# Mutating a minibinder against a TlpA family disulfide reductase

The target was a TlpA family protein disulfide reductase from unclassified Alphaproteobacteria: MSLRPVISAALLALFAAACQPADAPAAEAPAATETAAAPETAAPAGPSQLASFKTGQFENLDFDTELSIPTAKFVDAEGKEHSFADYAGKVVVYNIWAEWCGPCVEEMPSLARLQKAFAGKDVVVVPVAFGFGKGVTLETTLAKFKELVGSDLPFYYDGELAVNGEARTGALPATIIYDKTGKEVARLIYPAEWDAPDAVALVQAVLDGQS

The starting design was a 76-residue minibinder: QRPEFFELLSLEAARWALEEYSDVKKLSPSEIRRFIRFFEMLRESVRERGESELSPEEKELYREIRRKYRELRERQ

A model of the two together, with the target as the first chain:
């Protein structure tokens, strides 16, 4: 499939076009940052470098929230505790969802495809289930999650509402993007097709250091 | 106005929460923390929507949940 050349060796997608010199160092790939690096001091005061992404399905993309990535714990399918410290140094696409949330369920497979688009790169898609509601348990939520994405994404559950509470969202689905330093750079409290070209480009821009 | 999404303040979810947490003397510390965190997220939802946008029934339900929240905080 056309997506596989970008993932096979942590090779940057820049070399997807021709013969796969998979062992080639990612030599000239970062040259684009040279032209963008010209004047950080000349950057306009005000909106995010990501502002051009605020169009189409991302018209409600929000850059005004300046929270750091949550530190509270959540659990995996076996009840083992985890936190976002497990992903230190990576871009984190944190998704808050619930089994009873129709739009959350509809978008979840696209989040799995987004993760595949960044295979071998410092990007992780991390859904964490909102563990509150009538009949909601880790077990019922896990069953729904497996139906949607199988093992293509990690399963996490926030029964204490601790990590999801730190994000300070009022609705689902919510997807929050953190840069490699753990700073929030964007949030969308709205469903999206996360494997669409604009979504992939947004995450790539964050991976490239735009914020 | 608002994008389509699932609001945390729904009549069914809020009524379930009030019924499930009705007897504060039987609640474990974990259950109390869950309710407090749920209310804090609910308050954020109401703030984002605008309290004036709530229906009379939603306003009454929000007042009931807030009253329960204060009761749980006072028993801590």
């Amino acid at each position: 499939m056309s997506l596989r050349p970008v993932i096979s060796a942590a090779l940057l997608a820049l070399f997807a076009a021709a013969c796969q010199p998979a062992d080639a160092p990612a030599a000239e790939a970062p040259a684009a940052t040279e032209t963008a690096a010209a004047p950080e001091t000349a950057a306009p005061a005000g909106p995010s470098q990501l502002a051009s992404f605020k169009t189409g399905q991302f018209e409600n993309l929000d850059f005004d929230t300046e929270l750091s990535i949550p530190t509270a714990k959540f659990v995996d399918a076996e009840g083992k505790e985890h936190s976002f410290a497990d992903y230190a140094g990576k871009v984190v696409v944190y998704n808050i969802w619930a089994e009873w949330c129709g739009p959350c369920v509809e978008e979840m497979p696209s989040l799995a495809r987004l993760q595949k688009a960044f295979a071998g790169k410092d990007v992780v898609v991390v859904p964490v289930a909102f563990g509150f509601g009538k009949g909601v348990t880790l077990e019922t939520t896990l069953a729904k999650f497996k139906e949607l994405v199988g093992s293509d994404l990690p399963f996490y559950y926030d029964g204490e509402l601790a990590v999801n509470g730190e994000a300070r969202t009022g609705a689902l689905p919510a997807t929050i993007i953190y840069d490699k330093t753990g700073k929030e750079v964007a949030r969308l409290i709205y469903p999206a097709e996360w494997d669409a070209p604009d979504a992939v480009a947004l995450v790539q821009a964050v991976l490239d250091g735009q914020s | 106005q608002r994008p389509e999404f699932f609001e945390l303040l729904s009549l069914e979810a809020a009524r379930w929460a009030l019924e499930e947490y009705s007897d504060v003397k039987k609640l474990s510390p974990s259950e109390i923390r869950r309710f407090i965190r749920f209310f804090e997220m609910l308050r954020e939802s109401v703030r984002e929507r605008g309290e004036s946008e709530l229906s009379p029934e939603e306003k009454e339900l929000y007042r009931e949940i807030r009253r329960k929240y204060r009761e749980l905080r006072e028993r801590q």

The target site consisted mostly of loops: W100 to P103, F130 to K134, G159 to A162, R168 to P173, and I189 with Y190. The binder met it with an N-terminal loop and two helices. Every structure here, and every gain, loss or tie, was computed rather than measured. Each candidate mutated the best design so far, the incumbent, and was compared with it.

## 1. E4F + M41F

Here's what E4F + M41F did to this binder: it raised predicted affinity. In helix 2, M41 had packed against target F130 and G165. F41 kept F130 and reached G170 and A171, so a flat aromatic ring plausibly suited this surface of small residues.

In the N-terminal loop, E4 had only grazed target Y190, whereas F4 rested on P103. Binder E44 also gained a salt bridge to target R168. Neither mutation was tested alone, and both were carried forward.

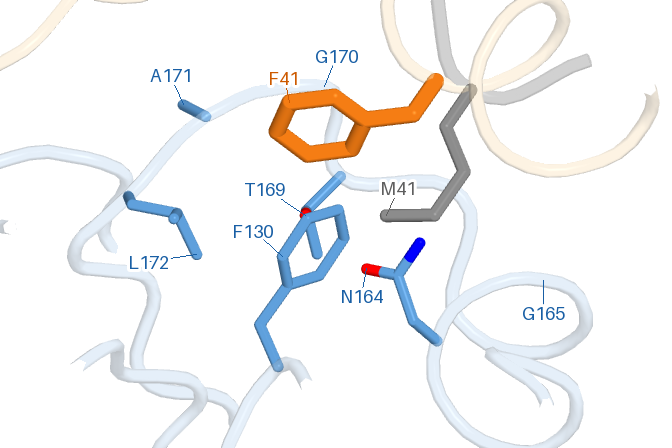
M41F near target F130, G170 and A171, with the old side chain gray, the new one orange and target residues blue. In every panel, a dashed line is a polar contact in that particular model; only those that persist from model to model count as bonds in the text.

## 2. R2V + E44P

When R2V + E44P was introduced, modelled binding weakened. P44 lost the glutamate's salt bridge to target R168 and its packing on G170. The pose shifted, and binder S45 lost its hydrogen bond to the G170 backbone. Proline lacks a backbone NH and may have distorted helix 2. At position 2, a glancing contact with target P103 merely became one with Y190. The incumbent stayed.

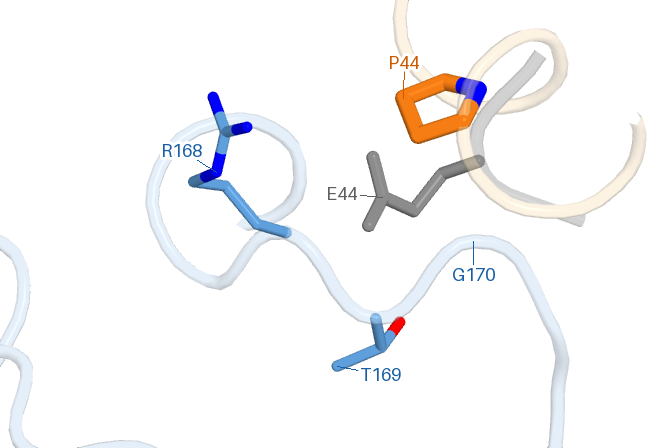
E44P beside target R168, T169 and G170.

## 3. S30R + E44R

Predicted binding verdict, S30R + E44R: improved. S30 had no steady contact in the incumbent, but the longer, positive R30 reached target E160 and formed a salt bridge.

R44 gave up a salt bridge and put like charge near target R168, yet it packed along R168, T169 and G170 in a shifted pose. Binder R47 also stopped crowding R168. The added packing and new bridge may together have outweighed the repulsion. Both mutations entered the incumbent.

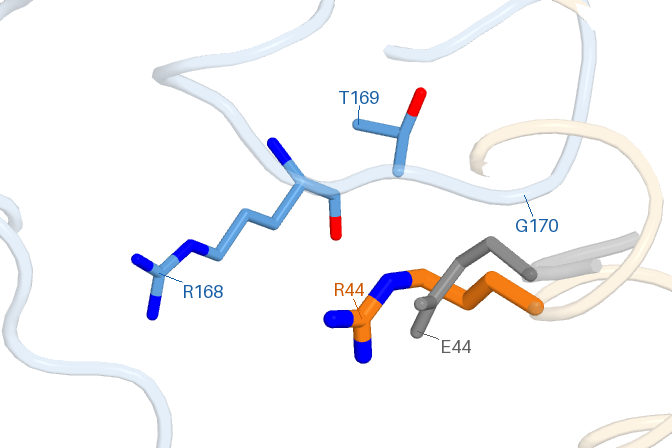
E44R alongside target R168, T169 and G170.

## 4. Y21R + R37K

Y21R + R37K sharply lowered predicted affinity. Y21, in the loop between the helices, had packed on target F132, while R21 found no steady partner. R37 had hydrogen-bonded to the target's E160 backbone and lain against L161 and A162; K37 kept only L161.

Lysine preserves the charge but lacks arginine's broad hydrogen-bonding head. With two mutations and a different pose, though, the blame could not be divided. Both were dropped.

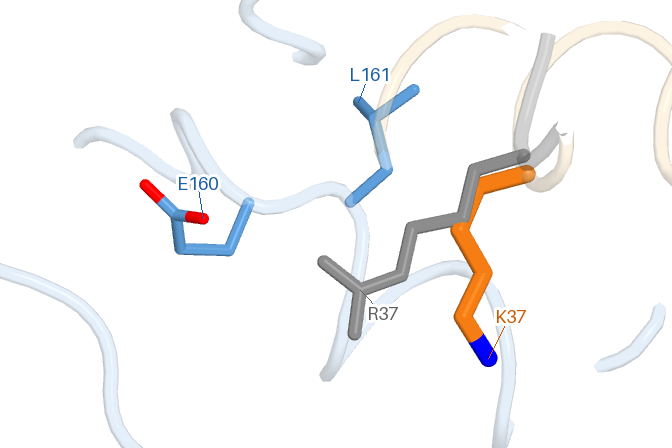
R37K near target E160 and L161, with the old binder overlaid on the new pose.

## 5. L11I

With L11I in the binder, computed binding stayed about the same. Neither isomer touched the target steadily, which probably explains the tolerance. The pose shifted and binder R44 slipped off target G170 at no evident cost. The incumbent kept L11.

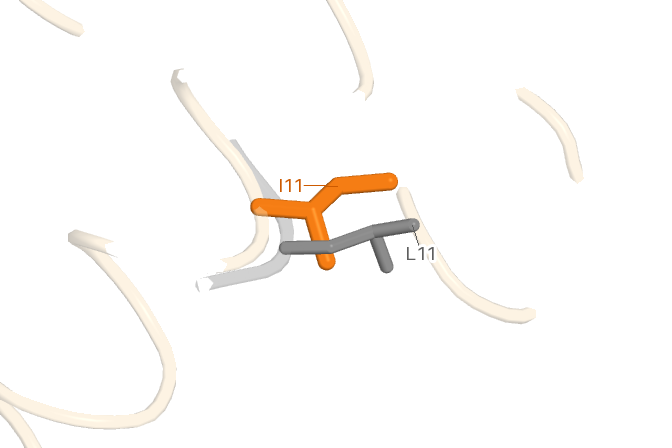
L11I, with no target residue close enough to draw.

## 6. W16E

Predicted binding verdict, W16E: improved. In helix 1, the tryptophan had covered target F132, G133 and K134. Glutamate packed only on K134, a reasonable neighbour for an acid, although the two formed no salt bridge.

The pose shifted: binder Y21 and R34 left target F132, binder F5 moved onto it, and binder L8 gained target C101 and P103. Removing the bulky ring may have let the N-terminal loop settle against this hydrophobic patch. W16E was carried forward.

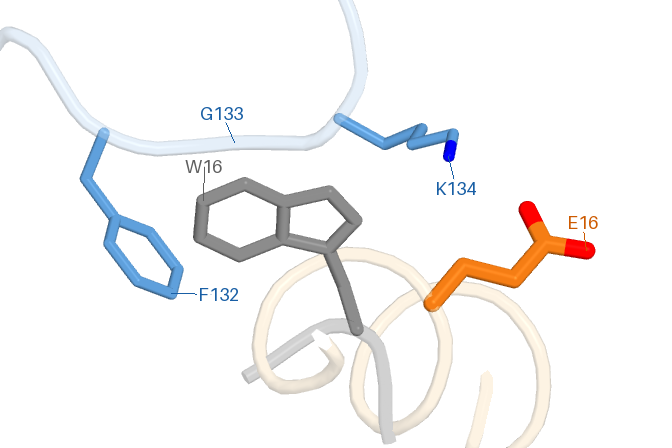
W16E next to target F132, G133 and K134.

## 7. F6E + E48R

F6E + E48R lowered the binder's predicted affinity. Locally, both residues gained contacts. E6 reached target P103, where F6 had held nothing steadily. E48 had only brushed target I189, while R48 packed on it and hydrogen-bonded to the T169 backbone.

However, the pose shifted, separating binder P3 from target Y190, F5 from F132, and L8 from C101. Those loop contacts were apparently worth more than the new ones. The incumbent stood.

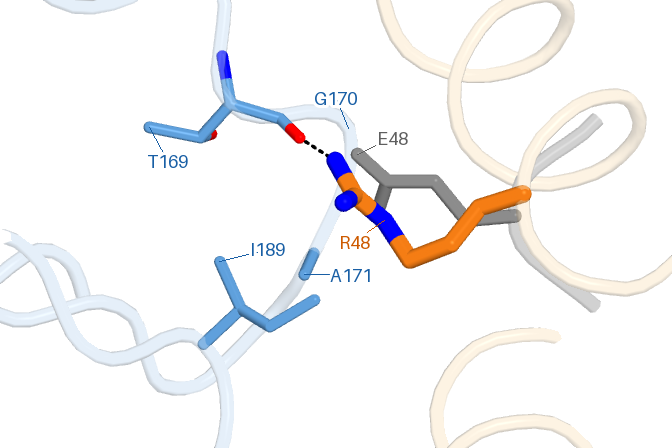
E48R near target T169, G170, A171 and I189.

## 8. F41I + R44E

Once F41I + R44E went in, modelled binding weakened greatly. F41 had spanned target F130 and T169 through L172, but the smaller, branched isoleucine reached only G165. R44 had packed along target R168 to G170 and hydrogen-bonded to the R168 backbone; E44 hardly met R168, despite the complementary charge.

Binder P3 and F5 lost packing too. Shape and reach seemed to matter more here than charge matching, though neither mutation was isolated. Both were discarded.

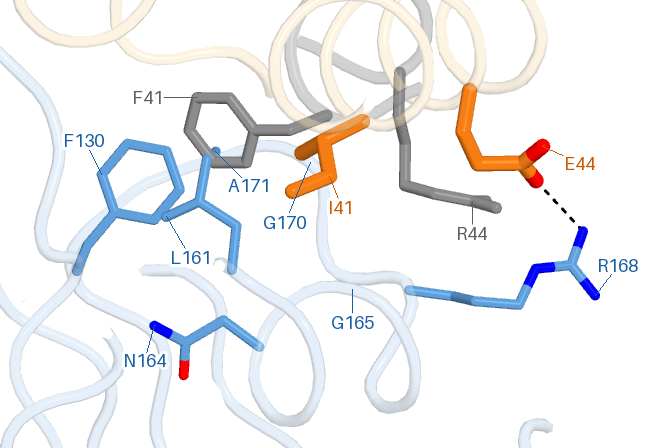
F41I + R44E near target F130, G165, R168 and G170.

## 9. E48R

Predicted binding verdict, E48R alone: worsened. Arginine replaced a marginal touch on target I189 with packing on G170 and I189. As the pose shifted, binder F5 lost target W100 and F132, and binder L8 lost C101.

This mutation was therefore unfavourable by itself, perhaps because accommodating the long side chain drew the N-terminal loop out of place. E48 stayed.

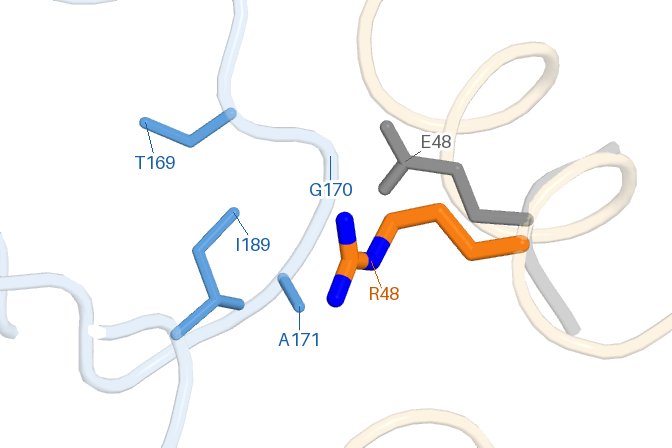
E48R by target G170 and I189, with the old binder overlaid on the new pose.

## 10. R34V + E48R

Here's what R34V + E48R did: it cut predicted affinity steeply. R34 had hydrogen-bonded to the target backbone at G131 and G159. Valine packed on F132, E160 and L161, but its side chain cannot make those bonds. R48 again lay on target G170 and I189, now in a different pose.

The drop exceeded that of E48R alone, suggesting that R34's backbone bonds helped hold helix 2 in register. The incumbent was unchanged.

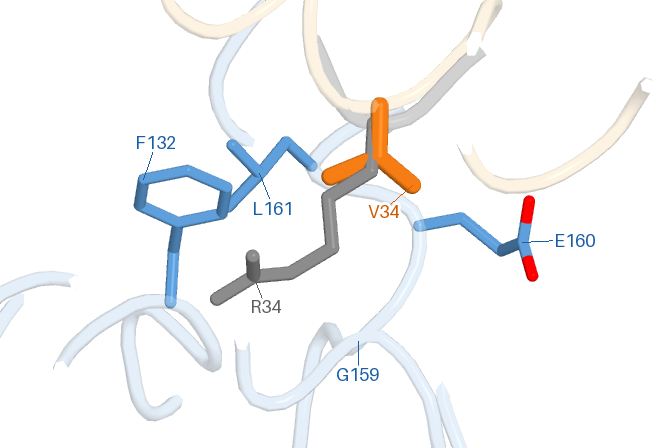
R34V near target F132, G159, E160 and L161, with the old binder overlaid on the new pose.

## 11. R30L + F41I

When R30L + F41I was introduced, computed binding became far weaker. L30 still touched target E160 but could not form a salt bridge. I41 packed on target F130 and L161, abandoning T169 through L172.

Binder R33 and R37 picked up salt bridges to E160, while F5 and L8 lost contacts. Both candidates containing I41 fell heavily, which pointed to the ring's importance without isolating it. Neither mutation was kept.

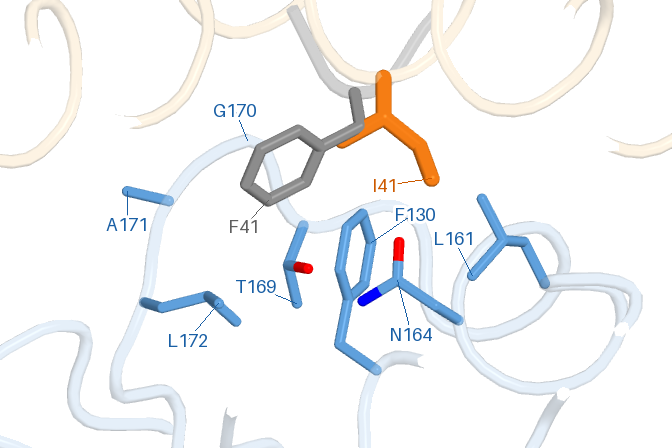
F41I among target F130, L161, G170 and L172.

## 12. E16D

Predicted binding verdict, E16D: worsened. Aspartate kept the charge and still packed on target K134, but the binder took a different pose. The local contact did not explain the loss; aspartate's shorter reach and poorer helix propensity were possible causes. E16 remained.

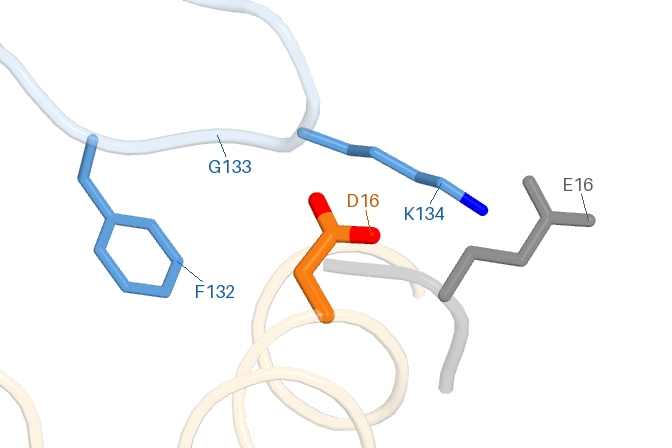
E16D by target F132, G133 and K134, with the old binder overlaid on the new pose.

## 13. L8F + E48R

L8F + E48R reduced predicted affinity. L8 had nestled among target W100, C101, P103 and L172, whereas F8 touched only W100, perhaps being too large and rigid for that niche. R48 packed on target I189, and binder F5 and L18 both left target F132.

Since E48R alone had already scored a loss, the share due to L8F was unclear. The incumbent held.

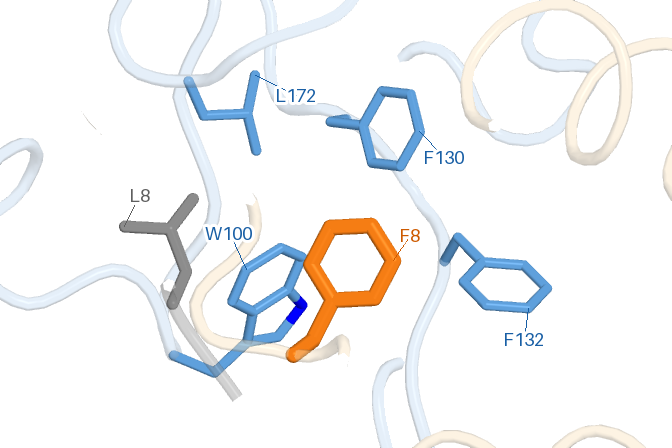
L8F near target W100, F132 and L172, with the old binder overlaid on the new pose.

## 14. F5V + L8F

With F5V + L8F, modelled binding weakened drastically. F5 had packed on the target's aromatic W100 and F132, and L8 had filled the adjacent niche. Neither replacement made any steady contact. Both were still hydrophobic, so this patch seemed to need particular shapes as well as nonpolar surface. The pair was rejected.

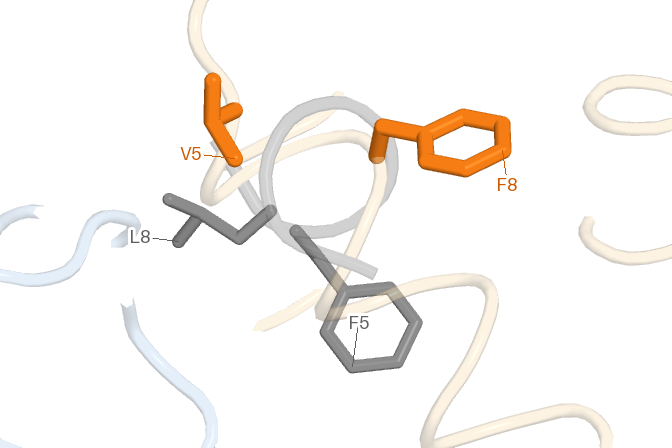
F5V + L8F, with the old binder overlaid on the new pose and no target residue close enough to draw.

## 15. K25P + I32R

Predicted binding verdict, K25P + I32R: much worse. Neither position contacted the target steadily, before or after, so any effect was presumably indirect. Proline may have constrained the loop between the helices, or arginine may have disturbed the binder's own packing. In the shifted pose, binder F5 left target F132, and L8 left C101 and P103. The incumbent stayed.

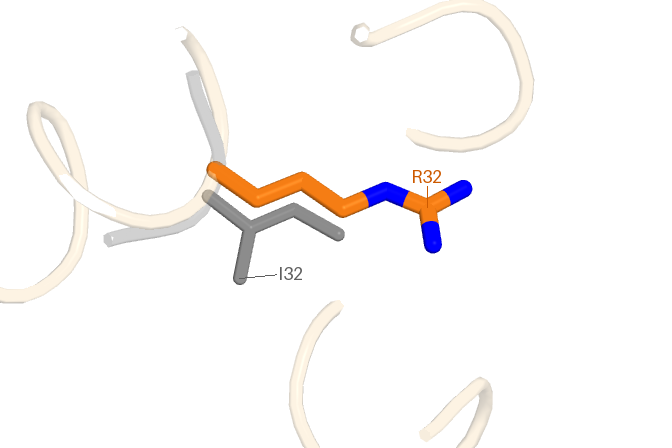
I32R, with no target residue close enough to draw.

## 16. L9I

Here's what L9I did to this binder: it greatly lowered predicted affinity. Both isomers packed on target W100. Yet the pose shifted, with binder F5 losing W100 and F132, and L8 losing C101. Isoleucine branches closer to the backbone, which may have reshaped the loop carrying those neighbours. L9 was retained.

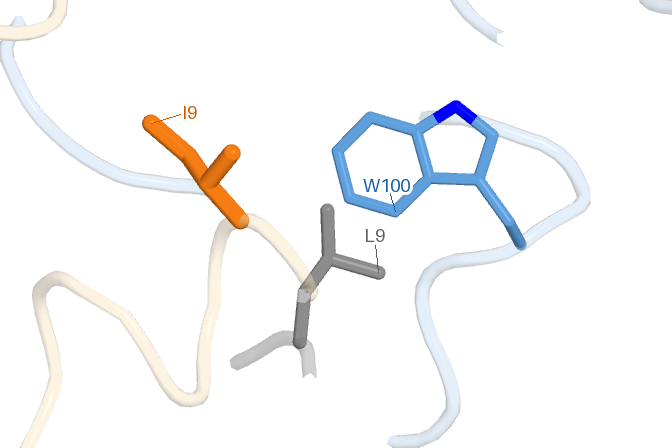
L9I against target W100, with the old binder overlaid on the new pose.

## What this target wants from a binder

Candidate 6 was the best overall, carrying E4F + W16E + S30R + M41F + E44R. It was predicted to bind far better than the start, with a confidently modelled interface.

Its sequence was: QRPFFFELLSLEAAREALEEYSDVKKLSPREIRRFIRFFEFLRRSVRERGESELSPEEKELYREIRRKYRELRERQ

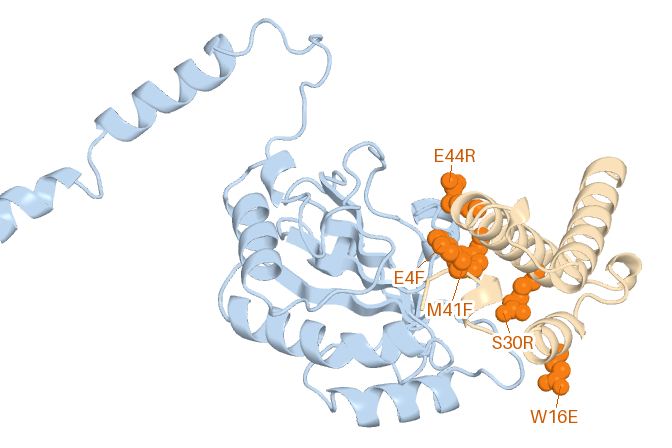
The final complex, with the target pale blue, the binder pale orange and side chains that differ from the start as orange spheres.

The predictions favoured a closely fitted hydrophobic N-terminal loop: P3 against target A171, I189 and Y190, an aromatic F5 on W100 and F132, and leucines at 8 and 9 around W100. Binder A17, L18 and F38 also covered target F132. Near target K134, glutamate was preferred at position 16 over tryptophan or aspartate, while binder E19 supplied the salt bridge.

On helix 2, the models favoured arginine at 30 to pair with target E160, and at 34, 37 and 44 to hydrogen-bond to exposed target backbone. They also favoured an aromatic ring at 41, spanning target F130 and T169 through L172, with binder S45 bonding to the G170 backbone nearby. Much of this evidence came from paired mutations.

The predictions argued against arginine at 48 and isoleucine at 9 and, less directly, against proline at 44, isoleucine at 41, and K25P + I32R. Above all, they favoured keeping binder F5 and L8 seated, since new contacts elsewhere repeatedly failed to make up for dislodging them.